Client: A lone glycine leaves a gap among the side chains of this helical site on a DUF3847 domain-containing protein from Waltera intestinalis.

The target is: MGGTQMVENKNLNELRDELEQAKQEKLQAEHQLQRKKNQLSYRESYSRKERSHRLIVCGAIFEKYFPVIKDLSEKELSEALSMVDVARFTKELGVAIDQVRKEVMD

The starting 86-residue minibinder is: LLLDLDDDDDGDGGRVRIILYFVYLIEMMPAYFYIYNVLANGGDLSEEEIEAILEAAEEQAAEDVKNIMEDYSAEEILAIIDKVEQ

Consultant: That is target G59, facing the binder's first helix. All structures and outcomes here are computed, with no experimental check. Swapped residues are always the binder's, and their contact partners the target's.

Client: The first step is L1P, F22M and I81V. L1 grazes S78, F22 covers G59, F62, E63 and I69, and I81 meets A60. Is affinity expected to increase?

Consultant: No change is expected, so the starting design stays. P1 reaches E74, while M22 and V81 keep the old partners, probably because both remain hydrophobic.

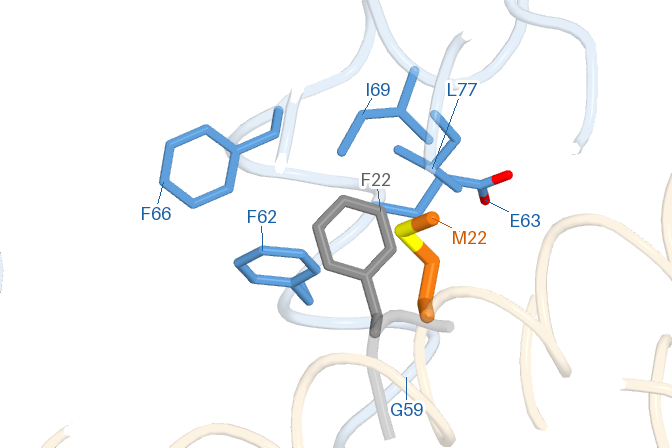
F22M near target G59, F62 and I69, with the old side chain gray, the new orange and target residues blue. Dashes in these pictures mark polar contacts in a single prediction; the description keeps to bonds found in a majority of the models.

Client: Next come I19H, F22L, M29F and E85Q. I19 and F22 lie over G59, M29 touches F89, and E85 pairs with K70 beside negatively charged E63. Do these hurt binding?

Consultant: No, they are predicted to help, and they carry forward. H19 hydrogen-bonds to the I56 and A60 backbone, L22 adds L77, and F29 keeps F89. Q85 bonds to E63, K70 and the A60 backbone. New hydrogen bonds and less charge repulsion may both contribute.

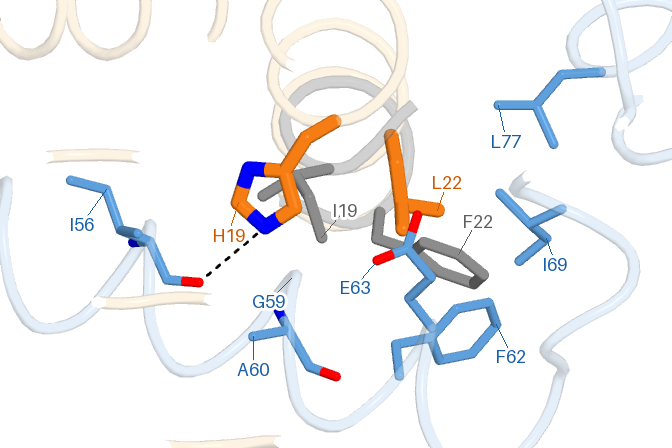
F22L and I19H around target I56, G59, A60 and L77.

Client: Y32, in the first helix, rests on V86. Does Y32R leave binding intact?

Consultant: Yes, and predicted binding improves, so it is kept. R32 retains V86 and bonds to the backbone of L81, S82 and V84. Arginine's several donors likely suit carbonyls exposed where the target helix ends.

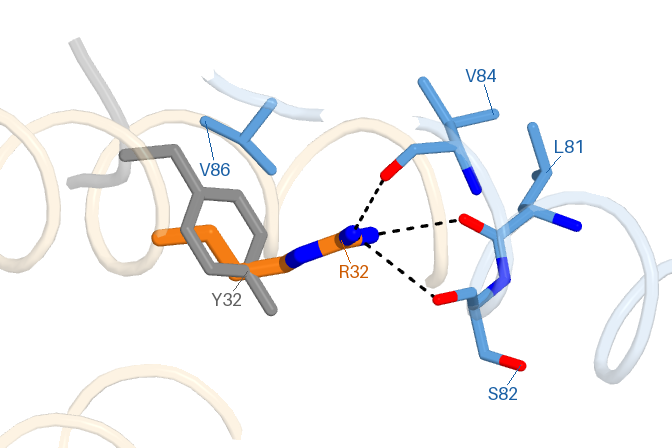
Y32R with target L81, S82, V84 and V86.

Client: E27 forms a salt bridge with R51 and touches L55; Q85 bonds to A60 and E63. Is E27V with Q85Y worse than the best design so far?

Consultant: Yes, it is predicted worse, and is dropped. V27 keeps only L55, while Y85 retains E63 but trades A60 for K64. Either lost polar interaction could matter.

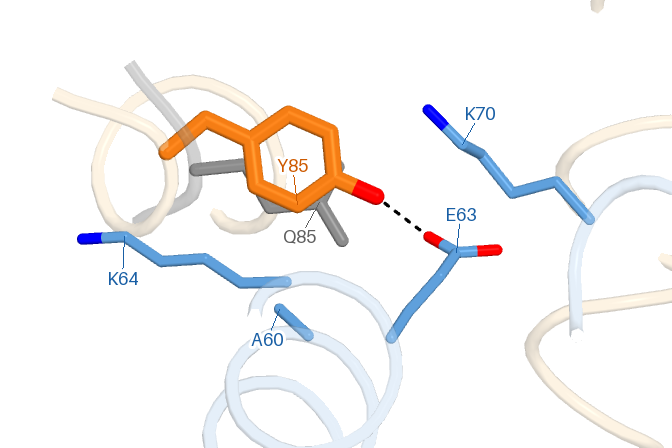
Q85Y beside target A60, E63 and K64.

Client: H19 bonds to I56 and A60, I26 touches F62, E27 pairs with R51, and I80 meets H53 and I56. Should H19L, I26Y, E27Y and I80S raise affinity?

Consultant: No; a large decrease is expected, and none stays. The binder cannot be placed reliably, so contacts offer no explanation, though leucine's side chain cannot form histidine's hydrogen bonds.

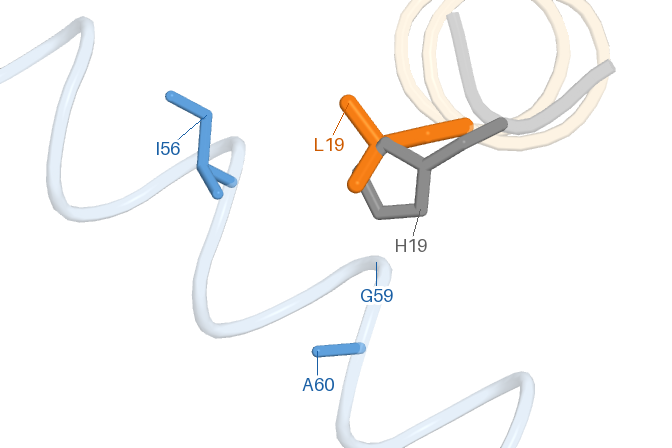
H19L with target I56, G59 and A60.

Client: I18 leans on E74, and Q85 holds A60 and E63. Do I18Q and Q85N hurt?

Consultant: No, modelled binding is essentially unchanged, and neither is adopted. Q18 bonds to the K70 and L72 backbone, while the shorter N85 hardly reaches the target. Gain and loss may cancel.

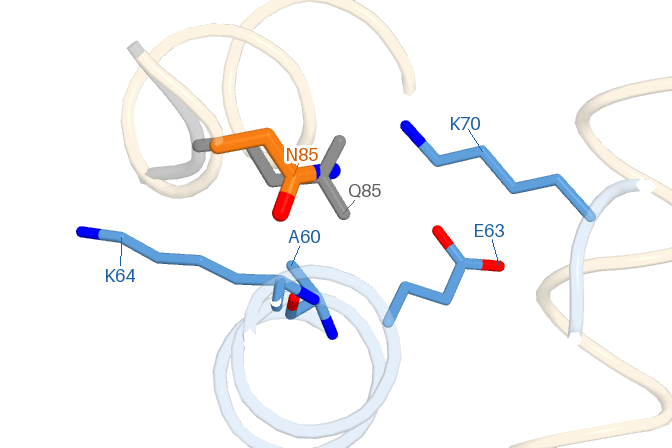
Q85N near target A60, E63, K64 and K70.

Client: R32 holds the backbone around S82, and I80 lies against H53 and I56. Do R32N and I80K leave binding intact?

Consultant: No, they impair predicted binding and are discarded. K80 keeps both partners and adds a bond to H53, but N32 only brushes V86 and T90. Losing arginine's backbone bonds seems the likelier cause.

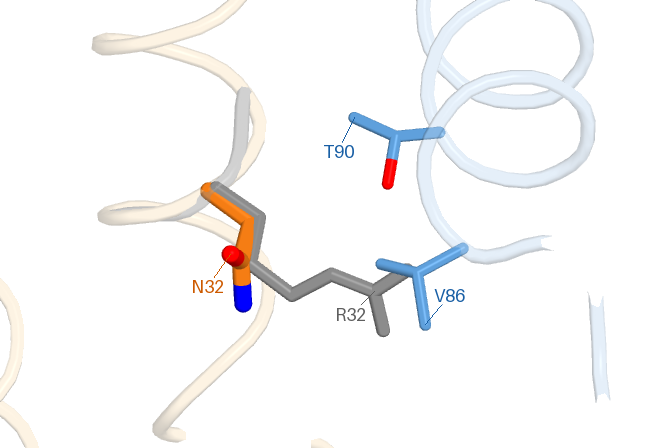
R32N near target V86 and T90, with the old binder overlaid on the new pose.

Client: Y21 sits against E74 and S78. Is Y21Q worse than the best design so far?

Consultant: No, they are predicted to be comparable, so Y21 stays. Q21 touches E74 and L77, suggesting the ring is dispensable.

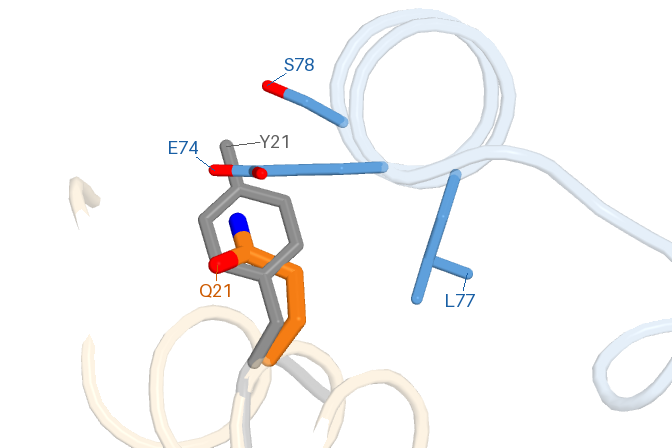
Y21Q beside target E74, L77 and S78.

Client: Now Y21W, D64N, I68E and Q85A. Y21 meets E74 and S78, D64 pairs with R51, I68 covers S52, L55 and I56, and Q85 bonds to A60 and E63. Is higher affinity expected?

Consultant: No; a steep fall is expected, so all are dropped. W21 bonds to E74, but N64 loses the salt bridge, E68 keeps only I56, and A85 loses its bonds, as does binder H19. Charge against a hydrophobic patch is one plausible cost.

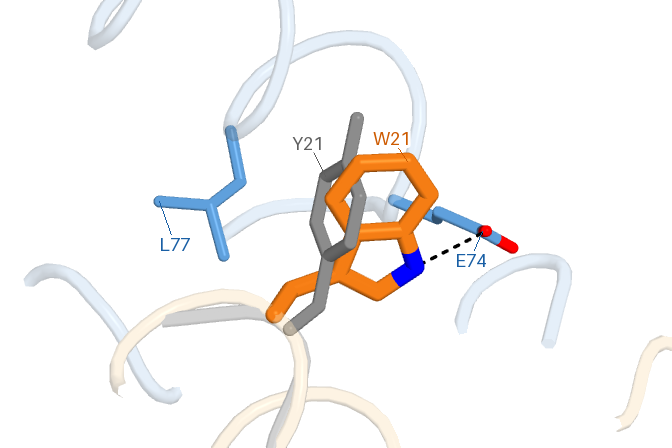
Y21W near target E74 and L77, with the old binder overlaid on the new pose.

Client: L25 contacts L77, S78 and L81, and F33 contacts T90. Do L25H and F33I hurt binding?

Consultant: No, they help in the prediction, and both are kept. H25 hydrogen-bonds to S78 while still touching L81, and I33 moves onto V86. Histidine may suit this partly polar surface, though either swap could be responsible.

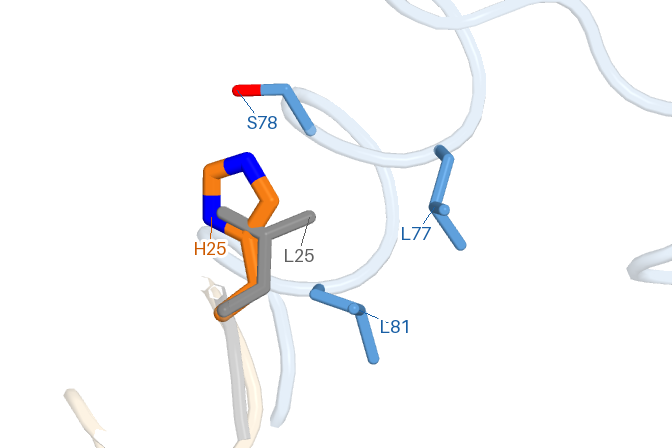
L25H against target L77, S78 and L81.

Client: E27 and D64 both pair with R51, and D71 bonds to S52. Do E27P, D64I and D71V leave binding intact?

Consultant: No, computed binding suffers badly, and they are rejected. P27 has no stable contact, I64 grazes L55, and V71 keeps only K49. Removing three acids facing a basic stretch is probably costly, and proline may disturb the first helix.

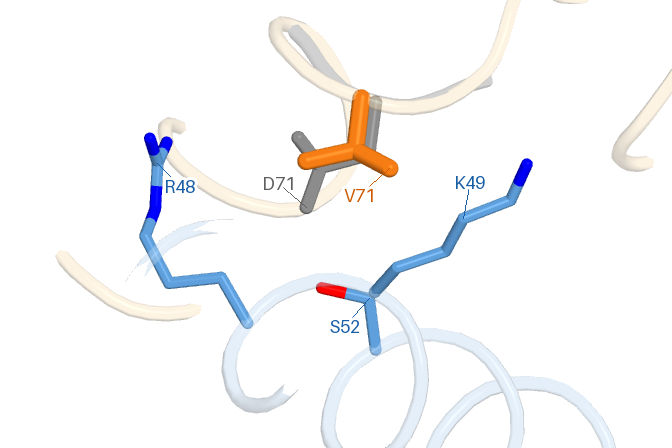
D71V near target R48, K49 and S52.

Client: Y21 touches E74, while P30 and G42 have no lasting partners. Is the variant with Y21Q, P30A and G42E worse?

Consultant: No, it is predicted better and becomes the best design so far. Q21 keeps E74, binder L1 and H25 gain bonds to it, and binder R17 loses its salt bridge there. A30 and E42 make no stable contact. Since Y21Q alone was neutral earlier, removing a proline from the helix may be what helps, but that isn't isolated.

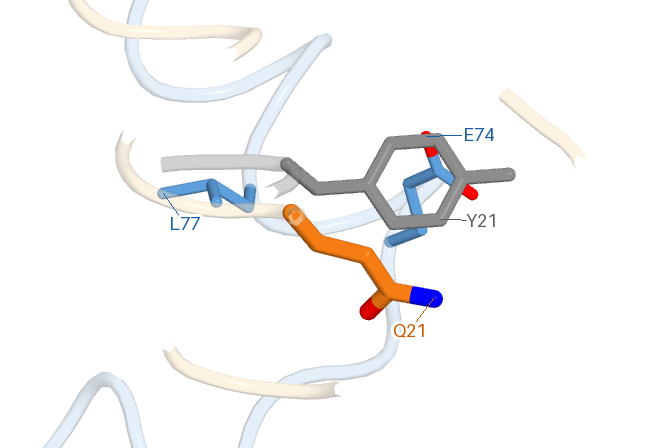
Y21Q with target E74 and L77.

Client: F29 nestles among L81, V84, V86 and F89, Y36 covers V86, A87 and T90, and N67 bonds to R48. Should F29Y, Y36K and N67F increase affinity?

Consultant: No; a large drop is expected, and none is retained. Y29 keeps its partners, K36 keeps only V86, and F67 touches R48 without bonding. A hydroxyl in hydrophobic surroundings, thinner packing or the lost bond could each contribute.

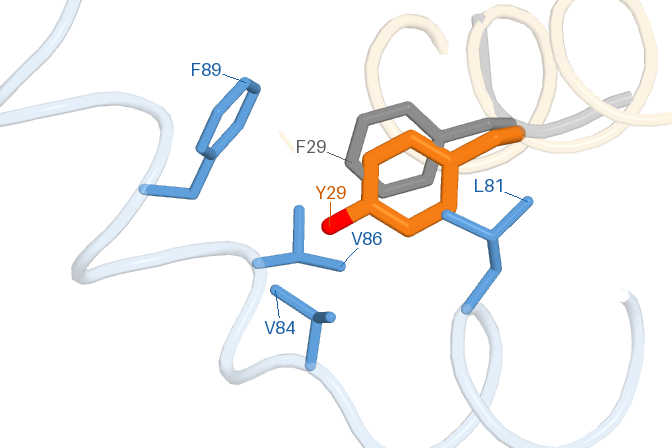
F29Y among target L81, V84, V86 and F89, with the old binder overlaid on the new pose.

Client: E27 pairs with R51 and rests on L55. Does E27W alone hurt?

Consultant: Yes, it hurts predicted binding, so E27 stays. W27 touches both partners without the salt bridge, suggesting that an acid suits this position better than bulk.

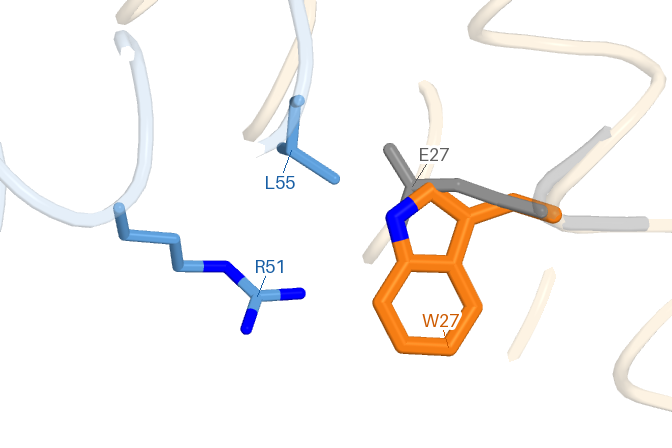
E27W beside target R51 and L55.

Client: D64, in the second helix, has those same partners, and Q86 bonds through its backbone to K64. Do D64F and Q86T leave binding intact?

Consultant: Yes, essentially untouched in the prediction, and neither is adopted. F64 lies against R51 and L55, while T86 only skims K64. Both salt bridges to R51 disappear, including binder E27's, so the ring's packing may compensate.

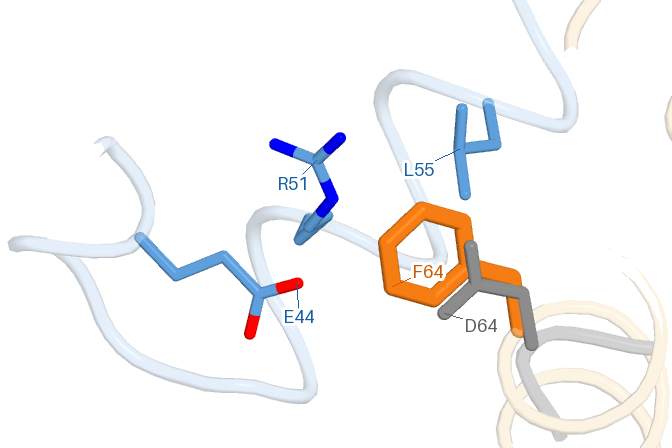
D64F near target E44, R51 and L55, with the old binder overlaid on the new pose.

Client: I26 touches F62, R32 holds the backbone around S82, Q60 grazes R51, and I68 covers S52, L55 and I56. Is the variant with I26M, R32F, Q60W and I68Y worse?

Consultant: Yes, it is predicted far worse and is set aside. The binder shifts: M26 adds C58 and G59, W60 still grazes R51, F32 keeps only V86, and Y68 only I56. Lost backbone bonds and crowding at position 68 are plausible causes.

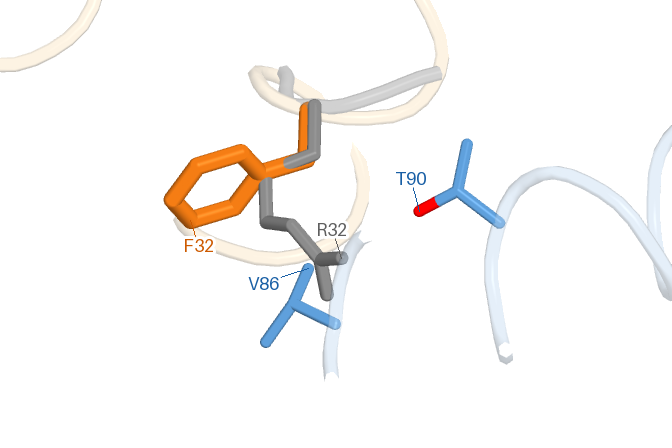
R32F near target V86 and T90, with the old binder overlaid on the new pose.

Client: Which design comes out best overall?

Consultant: The one carrying I19H, Y21Q, F22L, L25H, M29F, P30A, Y32R, F33I, G42E and E85Q, predicted to bind far better than the start, with a confidently modelled interface.

Its sequence is: LLLDLDDDDDGDGGRVRIHLQLVYHIEMFAARIYIYNVLANEGDLSEEEIEAILEAAEEQAAEDVKNIMEDYSAEEILAIIDKVQQ

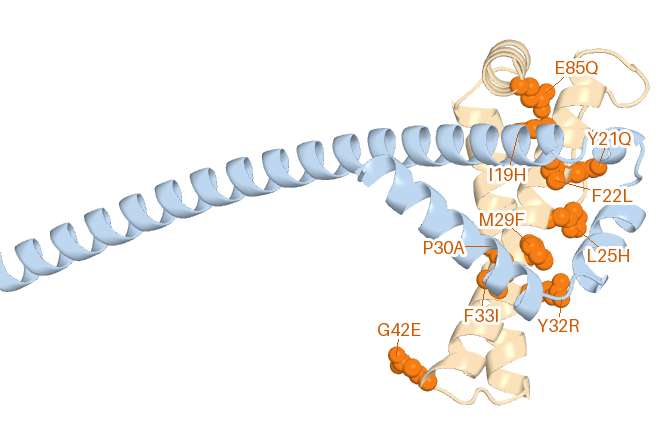
The final complex, target pale blue and binder pale orange, with changed side chains as orange spheres.

Client: So what does this target want from a binder?

Consultant: The predictions favor hydrophobic side chains on three patches: binder L22 and I26 by target F62, binder F29, I33 and Y36 around target V86, and binder I68 on target L55 and I56. They favor hydrogen bonds to the target's backbone from binder H19, Q85 and especially R32, the only gain isolated by a single swap. Binder H25 offers a polar ring to target E74, and binder acids at 27, 70 and 71 complement target R51 and R48.

Binder position 21 tolerates tyrosine or glutamine, and 64 may accept an aromatic ring. The predictions discourage replacing binder R32 or E27 and, on the weaker evidence of combined swaps, removing H19, putting charge or a large ring at 68, or placing proline within the first helix.